# Designing an antibody Fv against a Microgenomates carrier domain-containing protein

The target was a carrier domain-containing protein from the Microgenomates group.

Target sequence (possibly a single domain of the protein): MDRQDILKTIQTVCSETIGIDPKEITPHADLRDDLGLSLPDIANILTNLQAPLHLVIPKEQVKSLLVDMVTVEDIITFVEDELVMS

Starting Fv, numbered sequentially along each chain: VH: EVKLEESGGGLVQPGGSMKLSCVASRFNLEFVIMNWVRQSPEKGLEWVAQIAPELYDYATHYAESVKGRFTISRDDSKSSVYLQMNNLRAEDTGIYYCTGGIYGNWGQGTLVTVSA VL: DIVMTQAAPSVPVTPGESVSISCRSSKSLVNSRGFNMLYWFLQRPGQSPQLLIYRGTKRASGVPDRFSGSGSGTAFTLRISRVEAEDVGVYYCMQDLEFPYTFGAGTKLELK

This is the structural model for those sequences.
């Protein structure tokens, strides 16, 4: 699964679970300052990426990741790393 | 598809009680701030209550008109949010919706009629 | 409480024309991160509210680009260009800056 496929999955999750415009979701977008997402919103996105990407992200890991999730790129990199390790 | 579905509405006498349910399908509520919003011809859309996820210690908030009478709760293992309504009044009559996040998903609503 | 005012209870329109719907708040809706905590909804007859615009100006997923939001602080406008028959319904603004969250009374869009 390449980076473009991961980005499209993130865009789909954001539009279907939160309702934001997928066109706003670019790799450089700041999750909070550009997209206006709250910490619960970011946690919700991570949680709902599990099924389409066949990932398991325990609740406590979701909470700890929020510290490091600043941009959409950070989510992409996390997913890439998880897919390599699996 | 993400789908919210409210249930539990119906006819009830003033002073009675009723519990509403909101069930999410294909959607994890674990980190979602959830709200009840009601609608009546007389008052239009009116926010009723909110419950935050565990990330925010399940904090709750209520409209003044329902405080002390209504209790919002959630069961994330069932992807469900509830509204316990006690001491119901005629002015509580309306269609009750659940919605969350930035309000991109709404259920179809459940009608509550409070009438003698 | 923040009072949300939609001064026009209804707006008649001819299909193909553009229309603007106004909403004012009794207090600035700008939060600490600089976002306007203002939302626009369309409720078509017999349907649930549908999100059109979030954070004052951002179009929700699946909403046609003929809908746009503008304004900041206490004054907001929803613009609908080239109105279509399916745009008929009641348009509501809402704030979620502070509790209690409050809605405007709605503006009904009617075809002439």
């Amino acid at each position: 699964m390449d980076r473009q496929d991961i980005l499209k999955t993130i865009q789909t999750v954001c539009s279907e679970t939160i309702g934001i415009d997928p066109k706003e979701i670019t790799p450089h977008a700041d999750l909070r300052d550009d997209l206006g997402l709250s910490l619960p919103d970011i946690a919700n996105i991570l949680t709902n990426l599990q099924a389409p990407l066949h990932l398991v992200i325990p609740k406590e890991q979701v909470k700890s990741l929020l510290v490091d999730m600043v941009t959409v790129e950070d989510i992409i990199t996390f997913v890439e790393d998880e897919l390599v390790m699996s | 598809e993400v789908k919210l579905e409210e249930s539990g509405g119906g006819l009830v006498q003033p002073g009675g009680s009723m519990k509403l349910s909101c069930v999410a399908s294909r959607f994890n509520l674990e980190f979602v701030i959830m709200n009840w919003v009601r609608q009546s011809p007389e008052k239009g859309l009116e926010w009723v209550a909110q419950i935050a996820p565990e990330l925010y210690d399940y904090a709750t908030h209520y409209a003044e008109s329902v405080k002390g009478r209504f209790t919002i709760s959630r069961d994330d293992s069932k992807s469900s949010v509830y509204l316990q309504m006690n001491n119901l009044r005629a002015e509580d009559t309306g269609i009750y919706y659940c919605t969350g996040g930035i309000y991109g998903n709404w259920g179809q609503g459940t009608l509550v009629t409070v009438s003698a | 409480d923040i009072v949300m005012t939609q001064a026009a209870p209804s707006v008649p329109v001819t299909p193909g024309e553009s229309v603007s719907i106004s909403c004012r708040s009794s207090k600035s809706l700008v939060n600490s991160r600089g976002f306007n905590m203002l939302y626009w909804f369309l409720q078509r007859p017999g349907q649930s509210p549908q999100l059109l615009i979030y954070r004052g100006t951002k179009r929700a997923s699946g909403v046609p680009d003929r809908f746009s939001g503008s304004g900041s602080g206490t004054a907001f406008t929803l613009r609908i260009s080239r109105v279509e028959a399916e745009d008929v319904g009641v348009y509501y603004c809402m704030q979620d800056l502070e509790f209690p969250y409050t809605f405007g009374a709605g503006t009904k869009l009617e075809l002439k």

Every structure and binding effect here came from a predictive model's assessment of the interface, and none was measured.

## Candidate 1: light R33G and light Y54D

Light R33, in CDR-L1, formed a salt bridge with target D33 and lay against the like-charged target R32. Light Y54, in the framework, touched target I20.

The pair brought a large predicted loss, and the complex could not be modelled reliably. Glycine removes the salt bridge and aspartate puts a charge beside a hydrophobic residue, so either change could have been responsible.

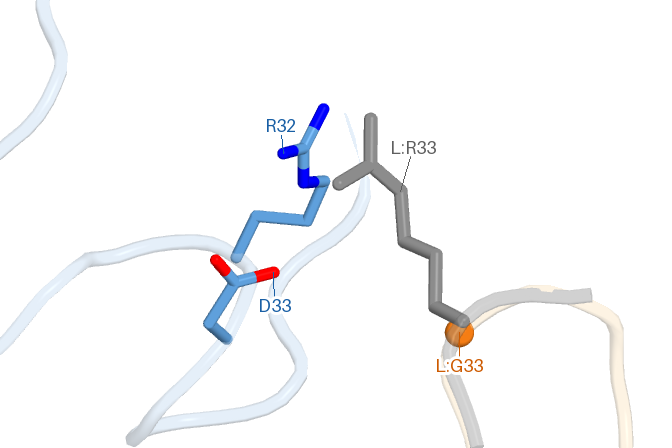
Light R33G near target R32 and D33, with the old side chain in gray, the new residue in orange and the target in blue. Here and below, any dashes link polar atoms that lie close in one sampled model; the text counts only contacts that most of the models share.

## Candidate 2: heavy F31V and light R33Y

Heavy F31, in CDR-H1, rested against target A43, N44 and V62, while light R33 touched target R32 and paired with D33.

Predicted binding fell sharply, leaving no trustworthy binding geometry. Valine may have been too short to fill the ring's space, and tyrosine cannot form a salt bridge, but the effects were not separated.

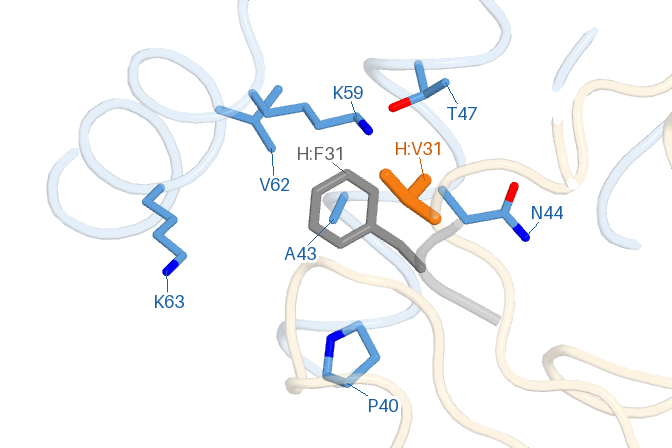
Heavy F31V with nearby target residues, including A43, N44 and V62.

## Candidate 3: heavy L55V

In CDR-H2, heavy L55 sat on a hydrophobic patch made by target L39, P40 and L66.

This conservative change produced a large predicted loss, with no dependable placement of the Fv. Valine is shorter and branches closer to the backbone, so it probably could not fit the patch as leucine did.

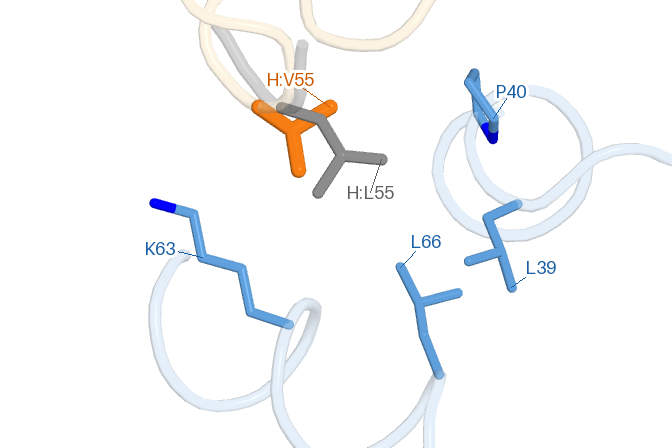
Heavy L55V beside target L39, P40, K63 and L66.

## Candidate 4: light F35I

The ring of light F35, in CDR-L1, lay across target R32, D33 and G36.

The result was a predicted loss. Isoleucine only grazed target R32 and G36, suggesting that a flat ring suited this surface better. Other contacts shifted too: light R55 gained a salt bridge to target D41, light K58 lost its bridge to target E24, and heavy I102 left target I20.

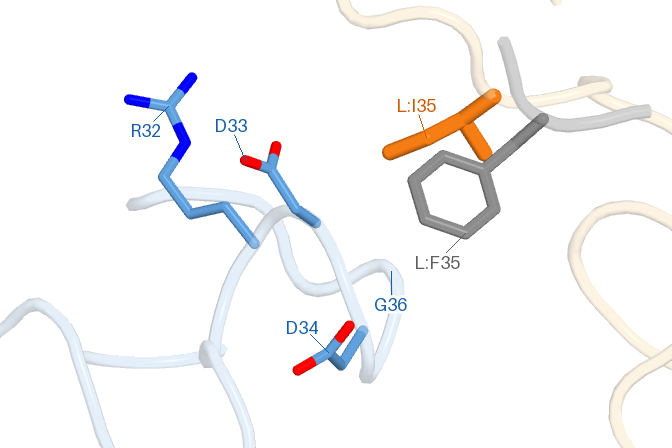
Light F35I beside target R32, D33, D34 and G36.

## Candidate 5: heavy F31H

Here a smaller, more polar ring replaced heavy F31 at its contact with target A43, N44 and V62.

A predicted loss followed. Histidine kept target A43 and N44 and hydrogen-bonded to T47, but no longer reached V62, and heavy E30 stopped packing against target K59. The new hydrogen bond apparently did not repay the missing hydrophobic contact.

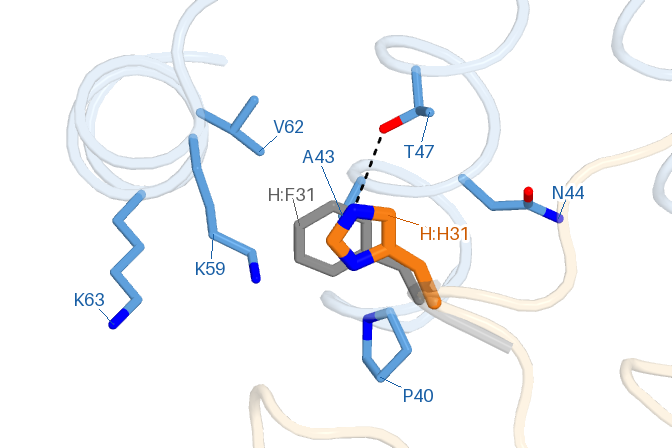
Heavy F31H with target residues including A43, N44, T47 and V62.

## Candidate 6: heavy L55F and light S61F

Heavy L55 covered target L39, P40 and L66. Light S61, in CDR-L2, touched target S15 and G19 and shared a backbone-to-backbone hydrogen bond with G19.

Together the changes gave a predicted loss. Heavy F55 retained the patch and added target K63. Light F61 kept the backbone bond but traded packing against target G19 for P22, and heavy V2 lost target T17. Extra bulk may have disturbed the fit, though neither ring could be blamed individually.

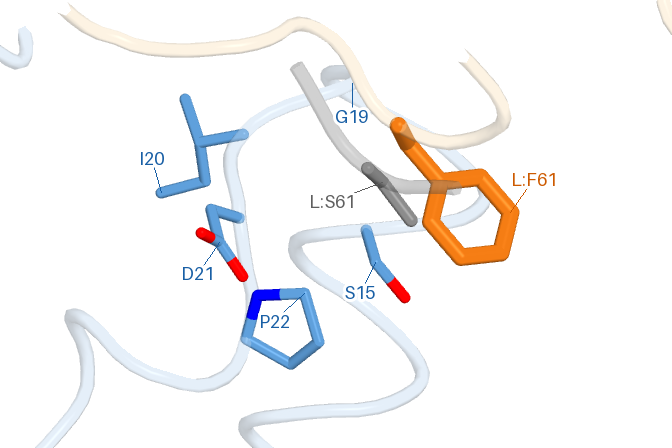
Light S61F with target residues including S15, G19 and P22.

## Candidate 7: heavy I102M

Heavy I102, in CDR-H3, made hydrophobic contact with target I18 and I20.

Predicted binding was essentially unchanged, and methionine was not kept. It touched only target I18, which suggested that reaching I20 from this position mattered little.

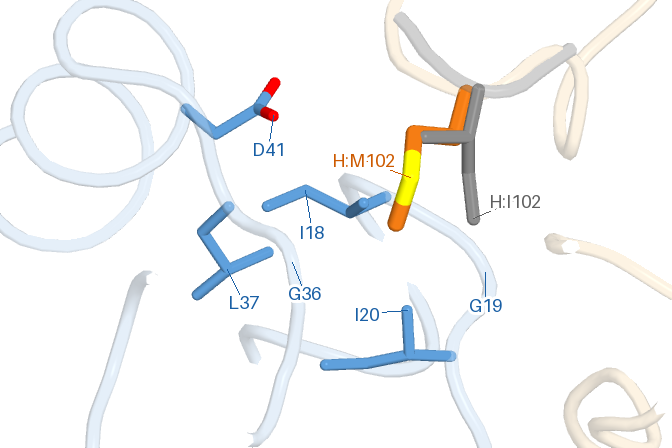
Heavy I102M with target residues including I18, I20 and D41.

## Candidate 8: heavy I33W and heavy E54Y

Heavy I33, in CDR-H1, just brushed target P40, and heavy E54, in CDR-H2, formed a salt bridge with target K59.

The predicted loss was large. Heavy W33 settled against target P40, while heavy Y54 lay along target K59 and K63 without any charge pairing. Heavy F31 gained contacts, but heavy L55 gave up target L39 and L66 while picking up K63. Losing the salt bridge, disturbing the leucine, or both probably outweighed the added packing.

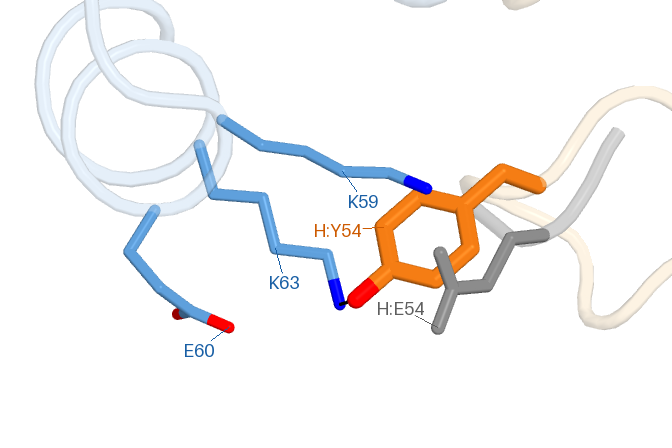
Heavy E54Y beside target K59, E60 and K63.

## Candidate 9: light F35Y

This change added a hydroxyl to the light F35 ring, which contacted target R32, D33 and G36.

It caused a large predicted loss, and no convincing complex emerged. The hydroxyl may have lacked room or been costly to bury. Taken with the isoleucine result, this pointed to a site closely matched to phenylalanine.

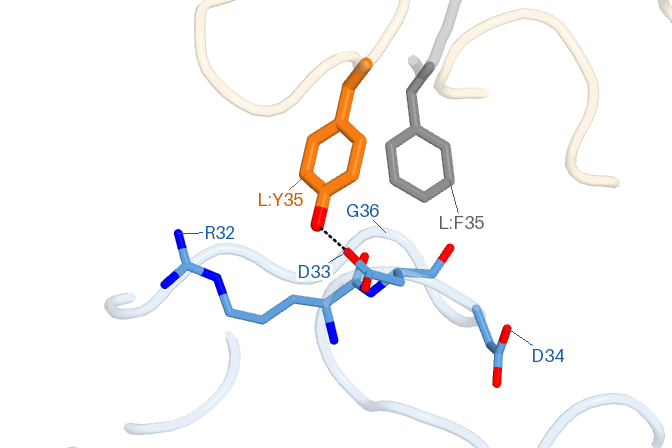
Light F35Y beside target R32, D33, D34 and G36.

## Candidate 10: heavy E54D

Heavy E54, the partner of target K59, was shortened by one methylene while keeping its charge.

The prediction stayed about level, so glutamate remained. Aspartate lay against target K59 and formed salt bridges with both K59 and K63. Negative charge seemed more important here than exact length, and the additional bridge brought no evident benefit.

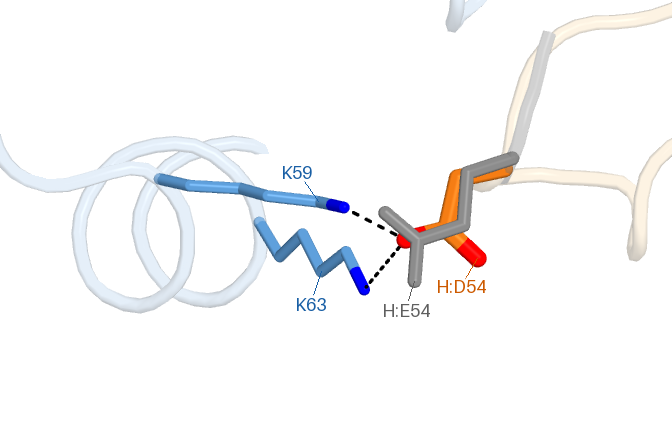
Heavy E54D beside target K59 and K63.

## Candidate 11: light S61H

Histidine replaced light S61, which touched target S15 and G19 and bonded to the G19 backbone.

There was no appreciable predicted gain or loss, and the starting design remained the current lead. Histidine contacted target S15 and P22 and preserved the bond to G19. That bond uses only main-chain atoms, which probably helped it survive the swap.

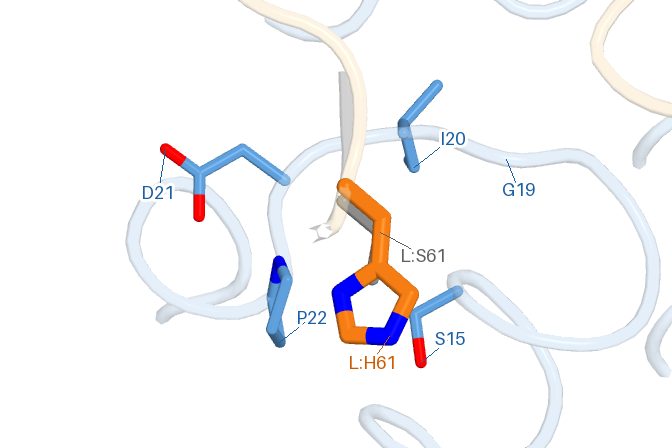
Light S61H with target residues including S15, G19 and P22.

## Candidate 12: light R55Y

Light R55, in CDR-L2, made a hydrogen bond to the backbone of target G36.

Tyrosine delivered a large predicted gain and was carried forward in the current lead. It kept a hydrogen bond to target G36 and also packed against that residue. Glycine leaves its backbone accessible, so a flat ring with a hydroxyl could plausibly cover and bond to it better than a flexible arginine.

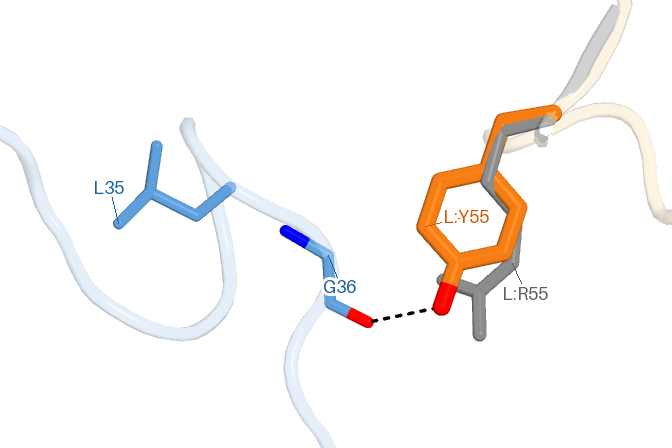
Light R55Y beside target L35 and G36.

## Candidate 13: heavy Y56V and heavy G101K

Heavy Y56, in CDR-H2, leaned on target P40, while heavy G101, in CDR-H3, had only marginal contact with target D41.

Against the current lead, this was a predicted loss. Valine scarcely reached target P40, lysine merely skimmed target I18 and D41, and heavy F31 lost target K63. A favorable ring-on-proline contact seemed to have gone with no salt bridge in return, although the lysine may have carried its own cost.

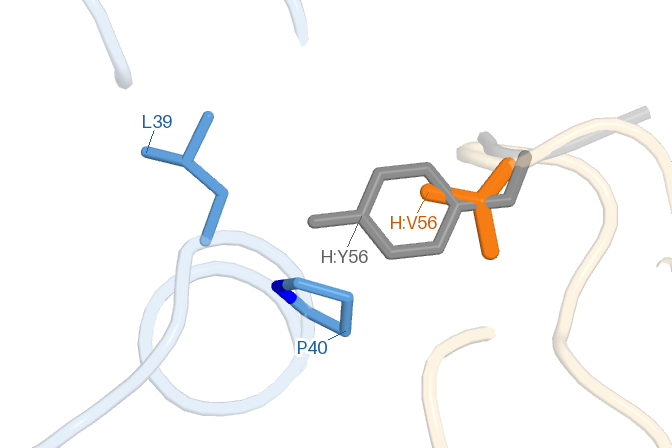
Heavy Y56V beside target L39 and P40.

## Candidate 14: heavy G104F

With no side chain, heavy G104 in CDR-H3 made only glancing contact with target I18.

A predicted gain added this change to the current lead, alongside light R55Y. The ring covered target I18 and G19, probably burying surface that glycine had left open. Light S61 also gained a hydrogen bond to the target S15 backbone. The gain came even though heavy N105 lost its bond to the target E16 backbone and light R59 approached the like-charged target K23.

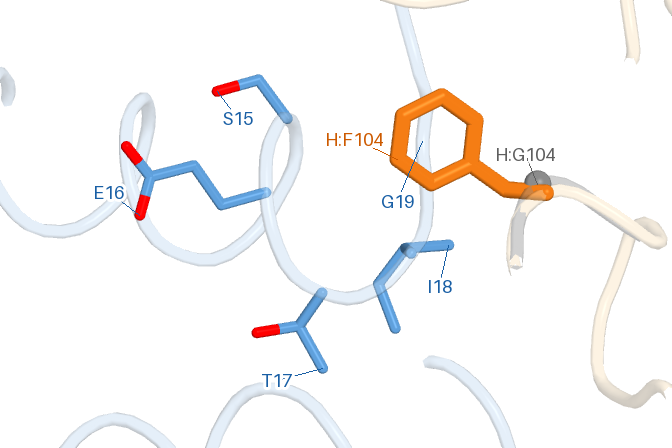
Heavy G104F beside target S15 through G19.

## Candidate 15: light K58E

Light K58, in CDR-L2, formed a salt bridge with target E24.

Reversing its charge led to a steep predicted loss, with no reliable bound arrangement to inspect. The likeliest explanation was that attraction to target E24 had become repulsion.

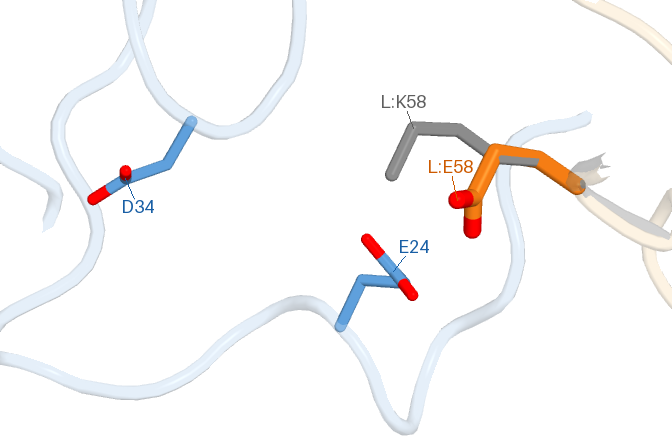
Light K58E laid onto the earlier design's pose, beside target E24 and D34.

## Candidate 16: light S61I

In the current lead, light S61 touched target S15 and G19 and hydrogen-bonded to the backbone of each.

Isoleucine gave a large predicted loss. It kept the target G19 bond and added contact with P22, but lost the S15 bond. Farther away, heavy F31 lost target K59 and K63, and heavy N105 lost its bond to the target T17 backbone. Since histidine had been tolerated in the starting design, size alone seemed an unlikely cause. A hydrophobic side chain branching next to the backbone may have shifted the Fv.

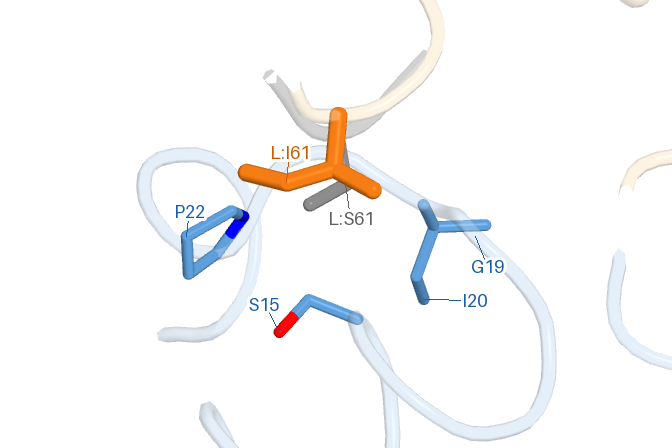
Light S61I beside target S15, G19, I20 and P22.

## Candidate 17: heavy M34R and heavy I102N

Heavy M34, in CDR-H1, had no consistent contact with the target, and heavy I102 now touched only target I18.

The pair yielded a predicted gain, and both changes were kept. Heavy N102 stayed against target I18 and added a hydrogen bond to D41, while heavy R34 still made no lasting contact. Heavy F27 picked up target E16 and N48, and heavy F104 reached target E16. Meanwhile, heavy E30 lost its packing against target K59, and light S61 lost its bond to target S15.

An amide plausibly suited a position between a hydrophobic residue and an acid. Neither change was tried alone, however, so an indirect contribution from arginine remained possible.

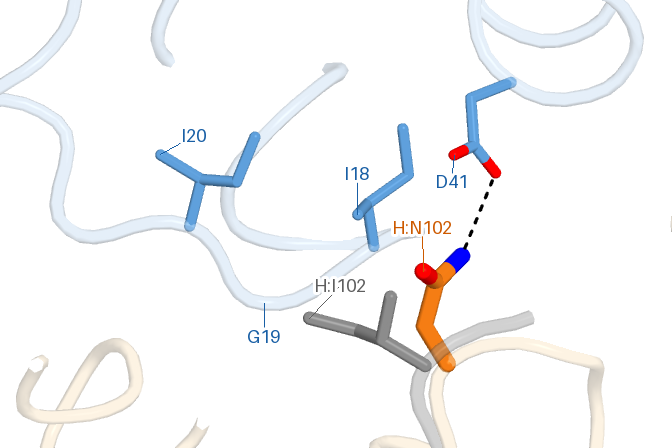
Heavy I102N beside target I18, G19, I20 and D41.

## The final design

The best design combined light R55Y with heavy M34R, I102N and G104F. It showed a large predicted gain over the start and a confidently modelled interface.

Final sequence: VH: EVKLEESGGGLVQPGGSMKLSCVASRFNLEFVIRNWVRQSPEKGLEWVAQIAPELYDYATHYAESVKGRFTISRDDSKSSVYLQMNNLRAEDTGIYYCTGGNYFNWGQGTLVTVSA VL: DIVMTQAAPSVPVTPGESVSISCRSSKSLVNSRGFNMLYWFLQRPGQSPQLLIYYGTKRASGVPDRFSGSGSGTAFTLRISRVEAEDVGVYYCMQDLEFPYTFGAGTKLELK

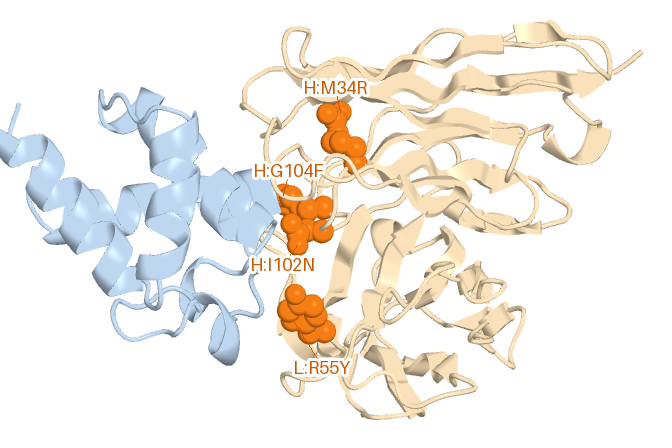
The whole final complex, with the target in pale blue, the binder in pale orange and side chains that differ from the start as orange spheres.

## What this target wants from a binder

The predictions favored aromatic rings over the target's glycine-containing loops. Light Y55 on target G36 and heavy F104 on target I18 and G19 had the clearest support, since each gave a predicted gain as a single change.

At established packing sites, they favored a close match in shape: leucine at heavy 55 for target L39, P40 and L66, phenylalanine at heavy 31 for target A43, N44 and V62, and phenylalanine at light 35 for target D33 through G36. Heavy Y56, light Y54 and light R33 also looked worth keeping, though they were only changed in pairs.

Among polar contacts, the predictions favored a positive charge at light 58 facing target E24, and either acid at heavy 54 facing target K59 and K63. Heavy 102 was more permissive, accepting methionine and, together with heavy R34, an asparagine bonded to target D41. Light 61 suited serine, with histidine tolerated in the starting design.

The changes to avoid, by these predictions, were charge reversal at light 58, isoleucine at light 61, and seemingly mild swaps at the packing sites, such as heavy L55V, heavy F31H, light F35I and light F35Y.